Side-chain changes in a minibinder against an AraC family regulator

The target was an AraC family transcriptional regulator from Prevotellaceae.

Target sequence: MDLAYTSEELADSEQSSANRDVSAYSRPTSLSAERCEEIGRLLDEWCSEQGYKDSAVNMLSLSYTLHVSKNELTRYFDQCLGSTFRVWLSDIRFNAAKEMMKNFPDYSNDVISAECGFSARTQLYRIFKTKLGCTPTAWREGQM

Starting minibinder sequence: DAIPPLSEAAIAEYYAAIRAGDPTIRRRFRDLGASDEDIEAILVMGRDGSAEEFLPLMRFVEQQ

Modelled complex:
């Protein structure tokens, strides 16, 4: 039963028409594990260079920076991470904000927000409410 | 679809319009088929970069 269910599902014509199977001739609908790892390494390097600090980054600018098409990068977030670019980026910035608050207790929330690439302090508040159910200030005070 | 293939002269004119602060530039990119999100990236990179950098950016955009 090697992909045996392929012949039952979409074999609407003879063997030649099986070439309408999107797995071989259209853009791939899934990424290989190797490609997931490769794109993940590119994103890890981008994060290590603090690329997330750029508040203007979006799918086009990221795809251009990584030399990965927008379509393939969209599939990476969806299939390899089970997420979206915006959720992933918010998570990266959220973790960076927590680390910065620990490492620089004197920094205000406005400084933290700007340094982590949030467009406005309301974005910092929103992610803390979403992730932890509290404000950034409340979280910082509970760090003790 | 994204942006159709543009001549180098057309790309240079779009770059010049970005640098000049053309108030219609977003509408012009929408008319080419670019999404609002893509337009913001194009405008930022056009303002921050050189004319020489804008050409390969637009070639990349048309391939998306």
């Amino acid at each position: 039963m090697d992909l045996a269910y392929t012949s039952e599902e979409l074999a609407d014509s003879e063997q030649s028409s099986a070439n309408r199977d999107v797995s071989a001739y259209s853009r791939p609908t899934s990424l290989s594990a190797e490609r997931c790892e490769e794109i993940g390494r590119l994103l890890d390097e981008w994060c290590s260079e603090q690329g997330y600090k750029d508040s203007a980054v979006n799918m086009l600018s990221l795809s251009y920076t990584l030399h990965v098409s927008k379509n393939e990068l969209t599939r990476y977030f969806d299939q390899c991470l089970g997420s979206t670019f915006r959720v992933w980026l918010s998570d990266i910035r959220f973790n960076a904000a927590k680390e910065m608050m620990k490492n620089f207790p004197d920094y205000s929330n406005d400084v933290i927000s700007a340094e982590c690439g949030f467009s406005a302090r309301t974005q910092l508040y929103r992610i803390f409410k979403t992730k932890l159910g509290c404000t950034p200030t409340a979280w910082r005070e509970g760090q003790m | 679809d994204a942006i159709p293939p543009l001549s180098e002269a057309a790309i240079a004119e779009y770059y010049a319009a970005i640098r000049a602060g053309d108030p219609t530039i977003r509408r012009r990119f929408r008319d080419l088929g670019a999404s609002d999100e893509d337009i913001e990236a194009i405008l930022v990179m056009g303002r921050d970069g050189s004319a020489e950098e804008f050409l390969p950016l637009m070639r990349f955009v048309e391939q998306q």

All structures and binding outcomes described here were predicted by computation, and none was measured.

1. Under E53M, the predicted affinity fell sharply, and the starting sequence remained the working design. The binder's Glu53, in helix 4, had only grazed the target's Tyr64, yet with methionine there the binder could not be placed reliably on the target. So faint a contact does not explain why losing the acidic side chain cost so much.

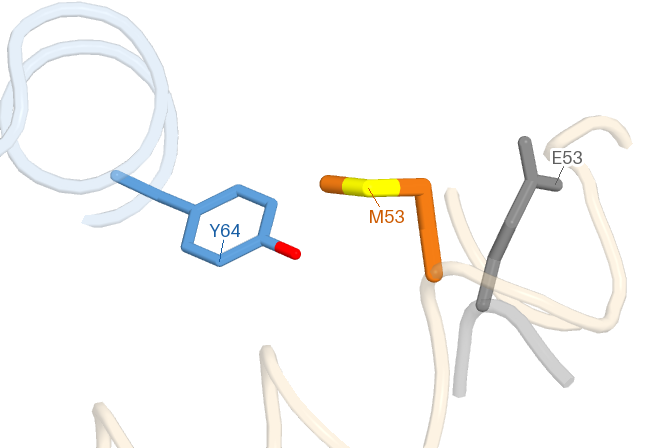
E53M laid onto the earlier design's pose, with the old side chain in gray, the new one in orange and the target's Tyr64 in blue. Only one of the repeated predictions is pictured each time, with dashes for its possible hydrogen bonds; a bond that most other predictions lack is treated as absent in the text.

2. The predicted binding call for L57H was a large loss, and the change was dropped. The binder's Leu57, in helix 4, had rested against the target's Tyr64, whereas the histidine design had no dependable bound arrangement. A polar imidazole was probably a poor substitute for a hydrophobic side chain covering the tyrosine ring.

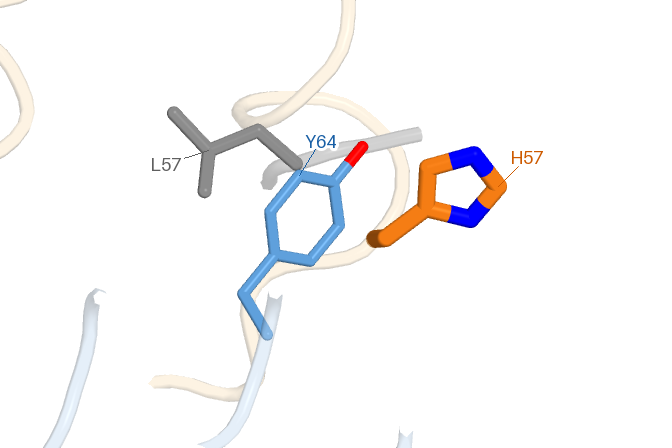
L57H laid onto the earlier design's pose, beside the target's Tyr64.

3. Computed ranking placed A41F far below the working design. In helix 3, the binder's Ala41 had touched the target's Leu60, and phenylalanine reached the target's Ser61 and Tyr64 as well. The binder's Asp38 gained a hydrogen bond to target Asn58, while binder Met45 shifted from target Ser61 to Tyr64. The added contacts brought no net benefit, perhaps because the bulky ring disturbed a close fit between the helices.

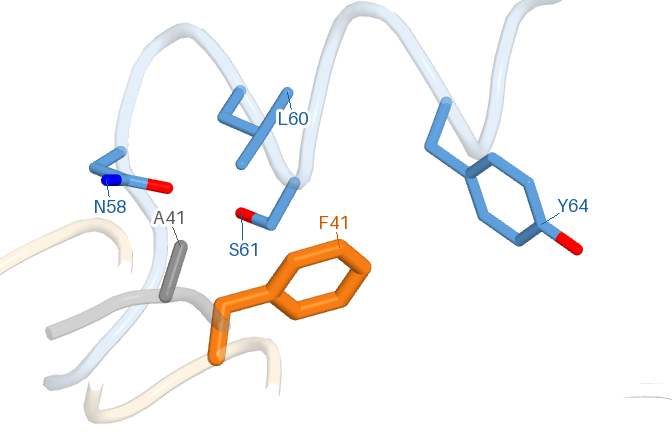
A41F with the target's Asn58, Leu60, Ser61 and Tyr64.

4. When F60Y was applied, predicted binding went down steeply, so phenylalanine stayed. The binder's Phe60, in helix 4, had lain against the target's Leu60, Ser63 and Tyr64, but the tyrosine design yielded no trustworthy complex. Since tyrosine adds only a hydroxyl, this site may lack either the room or a hydrogen-bonding partner for that group.

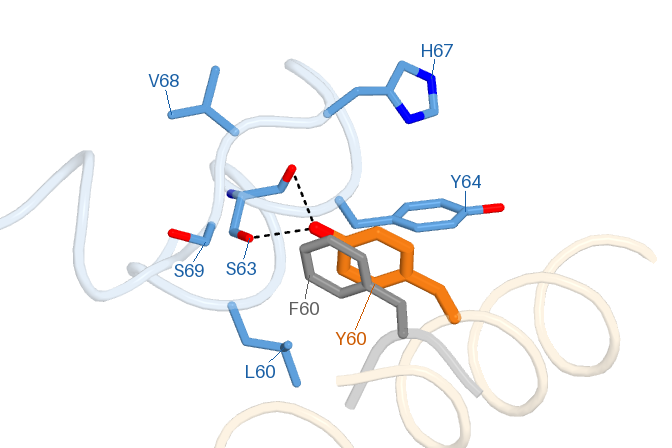
F60Y among target residues including Leu60, Ser63 and Tyr64.

5. For Q64E, the computed call was much worse, and the change was set aside. The binder's Gln64, in the terminal loop, had contacted the target's Ser69 and Lys70 and formed a hydrogen bond to the Lys70 backbone. With glutamate, the binding geometry became uncertain. Glutamate has a similar shape but carries a charge and cannot donate a side-chain hydrogen bond, which suggests that the neutral amide mattered.

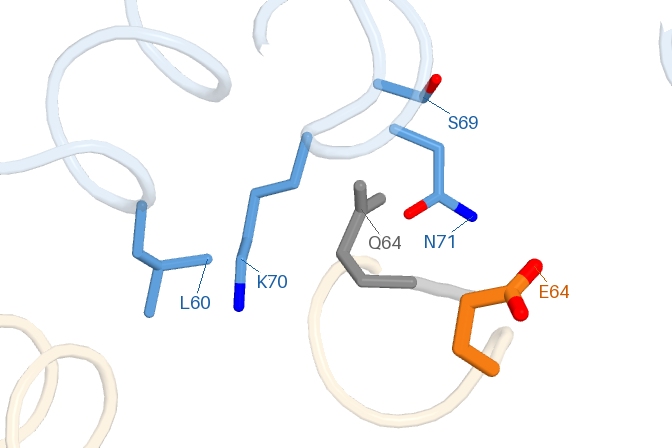
Q64E laid onto the earlier design's pose, near the target's Leu60, Ser69, Lys70 and Asn71.

6. The predicted effect of L57F on binding was an improvement, and it entered the working design. Where the binder's Leu57 in helix 4 had met only the target's Tyr64, phenylalanine contacted target Leu60 too. The binder's Met45 also moved from target Ser61 to Tyr64. A larger nonpolar ring plausibly bridged the leucine and tyrosine, a role for which the smaller, polar histidine would be less suited.

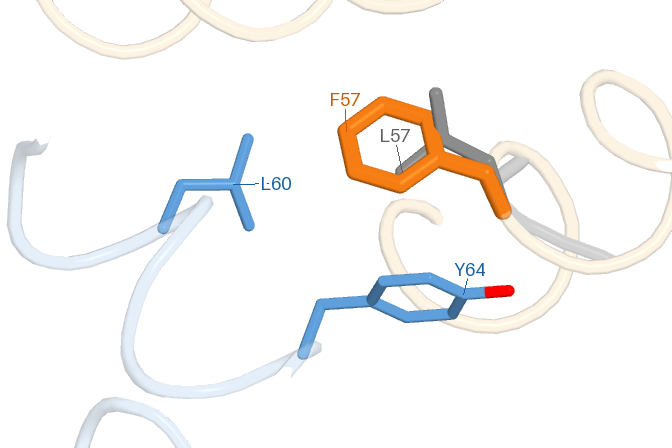
L57F with the target's Leu60 and Tyr64.

7. Under R28Q, modelled affinity moved downward from that of the new working design, and arginine was retained. Neither Arg28, in the binder's helix 2, nor the glutamine replacing it kept up any contact with the target. The change removed a positive charge, but the interface contacts do not account for the loss.

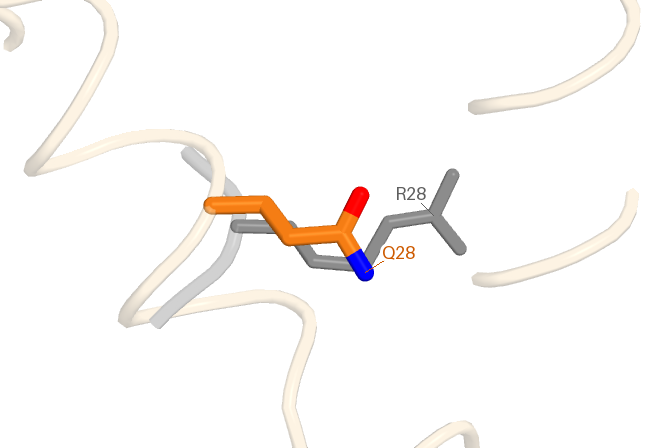
R28Q, with no target residue near enough to be drawn.

8. The predicted call for I42W was a heavy loss, leaving the working design unchanged. The binder's Ile42, in helix 3, only brushed the target's Leu60 in that design, and with tryptophan no convincing placement emerged. The large indole may have crowded the interface or the binder's own helices, although the contacts cannot settle this.

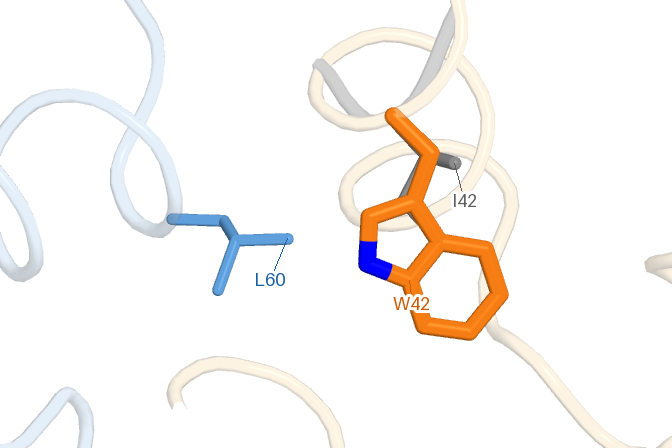
I42W laid onto the earlier design's pose, beside the target's Leu60.

9. Computed ranking put R27Q about level with the working design, and it was not adopted. The binder's Arg27, in helix 2, had no lasting partner on the target, and neither did glutamine. The same substitution that had been costly at the neighbouring position thus appeared to be tolerated here.

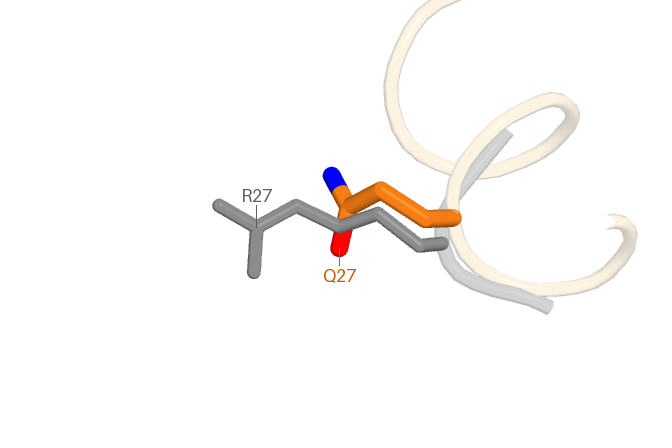
R27Q, with no target residue close enough to appear.

10. When D48R was applied, predicted binding went up, and the change joined L57F in the working design. The binder's Asp48, in helix 3, had made no persistent target contact, whereas arginine formed a salt bridge with Asp54 in a target loop. The binder's Val44 also regained a contact with target Ala56 seen in the starting complex. A long, positive side chain probably suited this acidic neighbour better than a short, negative one.

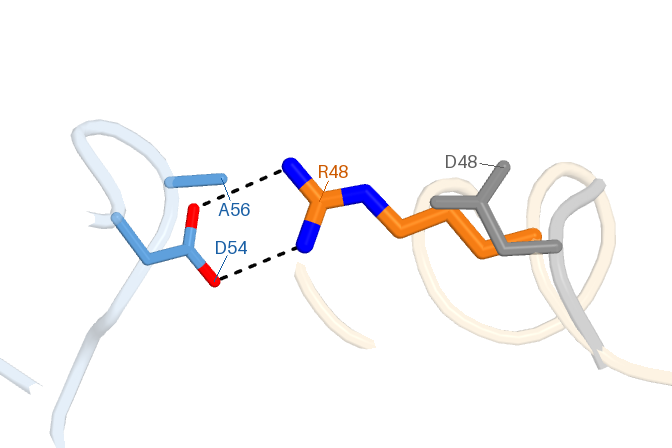
D48R with the target's Asp54 and Ala56.

11. For Q63R, the computed call was no real difference, and glutamine was kept. Position 63, in the binder's helix 4, did not engage the target consistently with either side chain. Unlike the arginine introduced at binder position 48, this one found no acidic partner, which suggests that extra positive charge was not sufficient by itself.

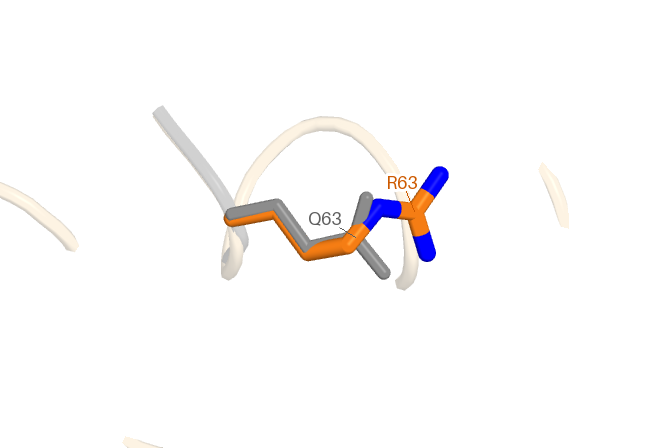
Q63R, with no target residue within drawing range.

12. The predicted effect of Q64T on binding was a reduction, so it was not carried forward. The binder's terminal Gln64 had hydrogen-bonded to the backbone of target Lys70, while threonine only skimmed the target's Leu60 and Lys70. Although polar, threonine was probably too short to reproduce that bond.

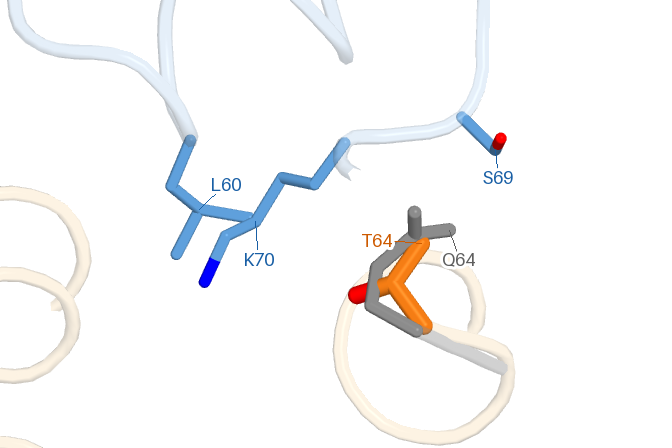
Q64T with the target's Leu60, Ser69 and Lys70.

13. Under E37R, expected affinity dropped far below that of the working design. The binder's Glu37, in helix 3, had both leaned against the target's Asn58 and made a backbone hydrogen bond to it. Arginine preserved the bond but lost the packing. The glutamate side chain therefore seemed to matter, through its fit, its negative charge or both.

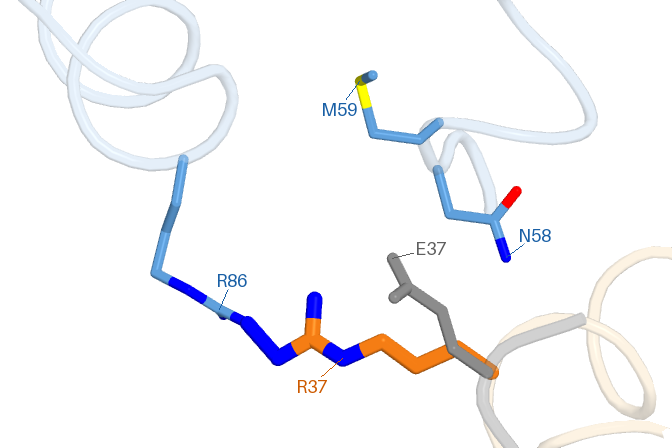
E37R with the target's Asn58, Met59 and Arg86.

14. The modelled binding call for D38M was a large loss, and aspartate stayed. The binder's Asp38, in helix 3, had contacted target Leu60 and formed a salt bridge with target Lys70, and methionine kept only the former. The binder's Glu37 gained packing against target Leu60 and hydrogen bonds to the backbones of target Met59 and Leu60. However, binder Ala41 and Phe57 both left that leucine, and binder Gln64 lost its bond to the target's Lys70 backbone. The salt bridge may have held the wider interface in register.

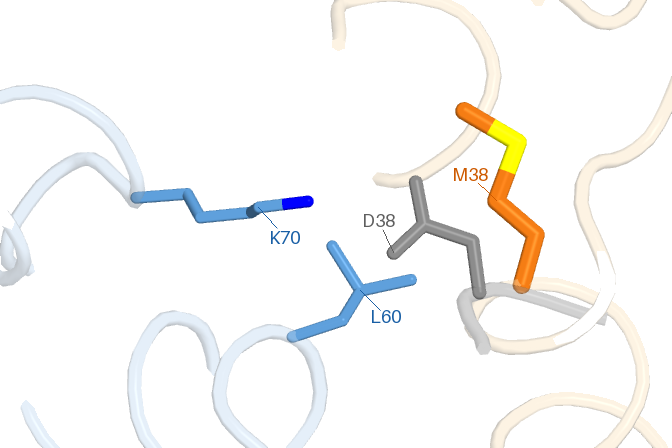
D38M with the target's Leu60 and Lys70.

15. Computed ranking left F60M far beneath the working design. Methionine, in the binder's helix 4, retained the phenylalanine's contacts with target Leu60 and Tyr64 but lost the one with target Ser63. The binder's Gln64 gained a hydrogen bond to that serine and packing against target Lys70, without making up the difference. Taken with F60Y, this suggested a preference for a flat, rigid and wholly nonpolar ring.

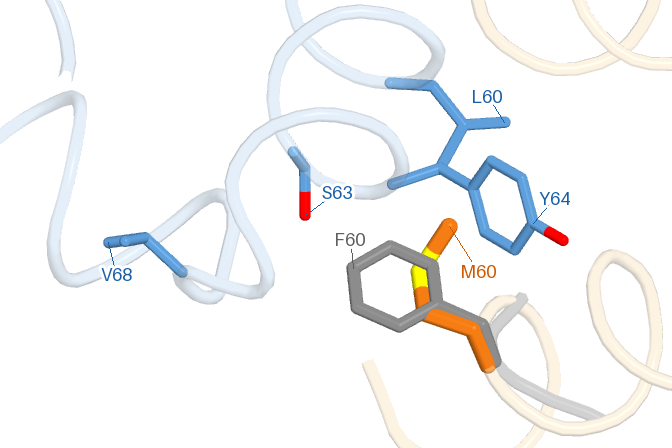
F60M with the target's Leu60, Ser63, Tyr64 and Val68.

16. When A41S was applied, predicted binding went down, and alanine was retained. Serine, in the binder's helix 3, kept the contact with target Leu60 and added a hydrogen bond to target Asn58. That bond may not have repaid the cost of stripping water from the hydroxyl. Together with A41F, the result pointed to a site suited to a small, nonpolar residue.

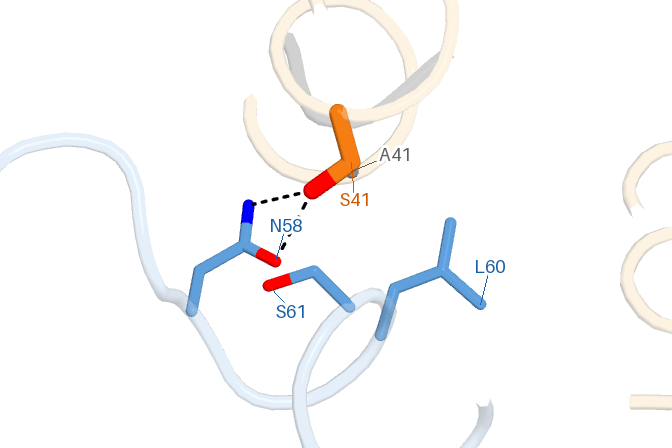
A41S with the target's Asn58, Leu60 and Ser61.

17. For L55R, the computed call was essentially no difference, and the working design stood. Neither the binder's Leu55, in helix 4, nor its arginine replacement held a stable contact with the target. Lying outside the contact surface probably allowed this position to accept a switch from hydrophobic to charged.

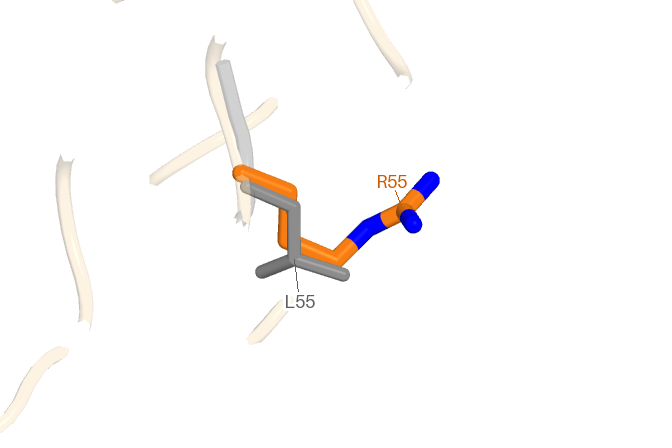
L55R, with no target residue near enough to be shown.

18. The predicted effect of Q64I on binding was a large reduction, and the change was rejected. Isoleucine at the binder's terminus settled against the target's Leu60 and Lys70 but gave up glutamine's hydrogen bond to the Lys70 backbone. Nonpolar contact apparently could not replace a long, neutral amide, a reading consistent with both Q64E and Q64T.

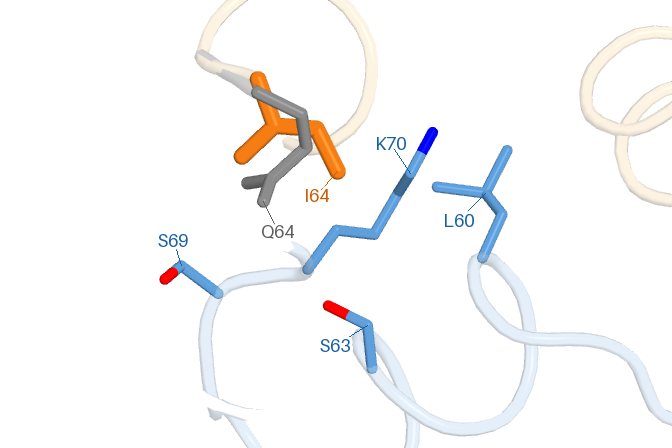
Q64I with the target's Leu60, Ser63, Ser69 and Lys70.

The best design overall carried L57F and D48R. It ranked far above the starting sequence in predicted binding, and its interface was modelled with confidence.

Final minibinder sequence: DAIPPLSEAAIAEYYAAIRAGDPTIRRRFRDLGASDEDIEAILVMGRRGSAEEFLPFMRFVEQQ

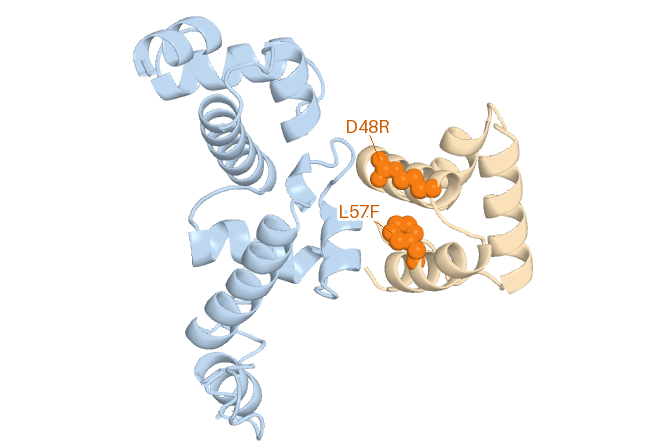
The whole final complex, with the target in pale blue, the binder in pale orange and the side chains changed by L57F and D48R as orange spheres.

Against this target, the predictions favored a binder whose helices 3 and 4 covered the target's Leu60 and Tyr64 with closely fitting nonpolar side chains. Phenylalanine was preferred at binder positions 57 and 60, where each ring contacted both residues, and alanine was preferred at position 41. The binder's Met45 on target Tyr64, Val61 on target Leu60 and Val44 on target Ala56 completed this surface, although those positions were not varied.

Around that patch, the predictions favored specific polar partners: binder Arg48 for target Asp54, binder Asp38 for the charge of target Lys70, binder Glu37 against target Asn58, and binder Gln64 for the target's Lys70 backbone. Within the binder, they disfavored large aromatics at positions 41 and 42, polar groups at 41, 57 and 60, a flexible chain at 60, and loss of the acids at 37 and 38 or the amide at 64. They also favored keeping the binder's Arg28 and Glu53, for reasons the contacts did not reveal.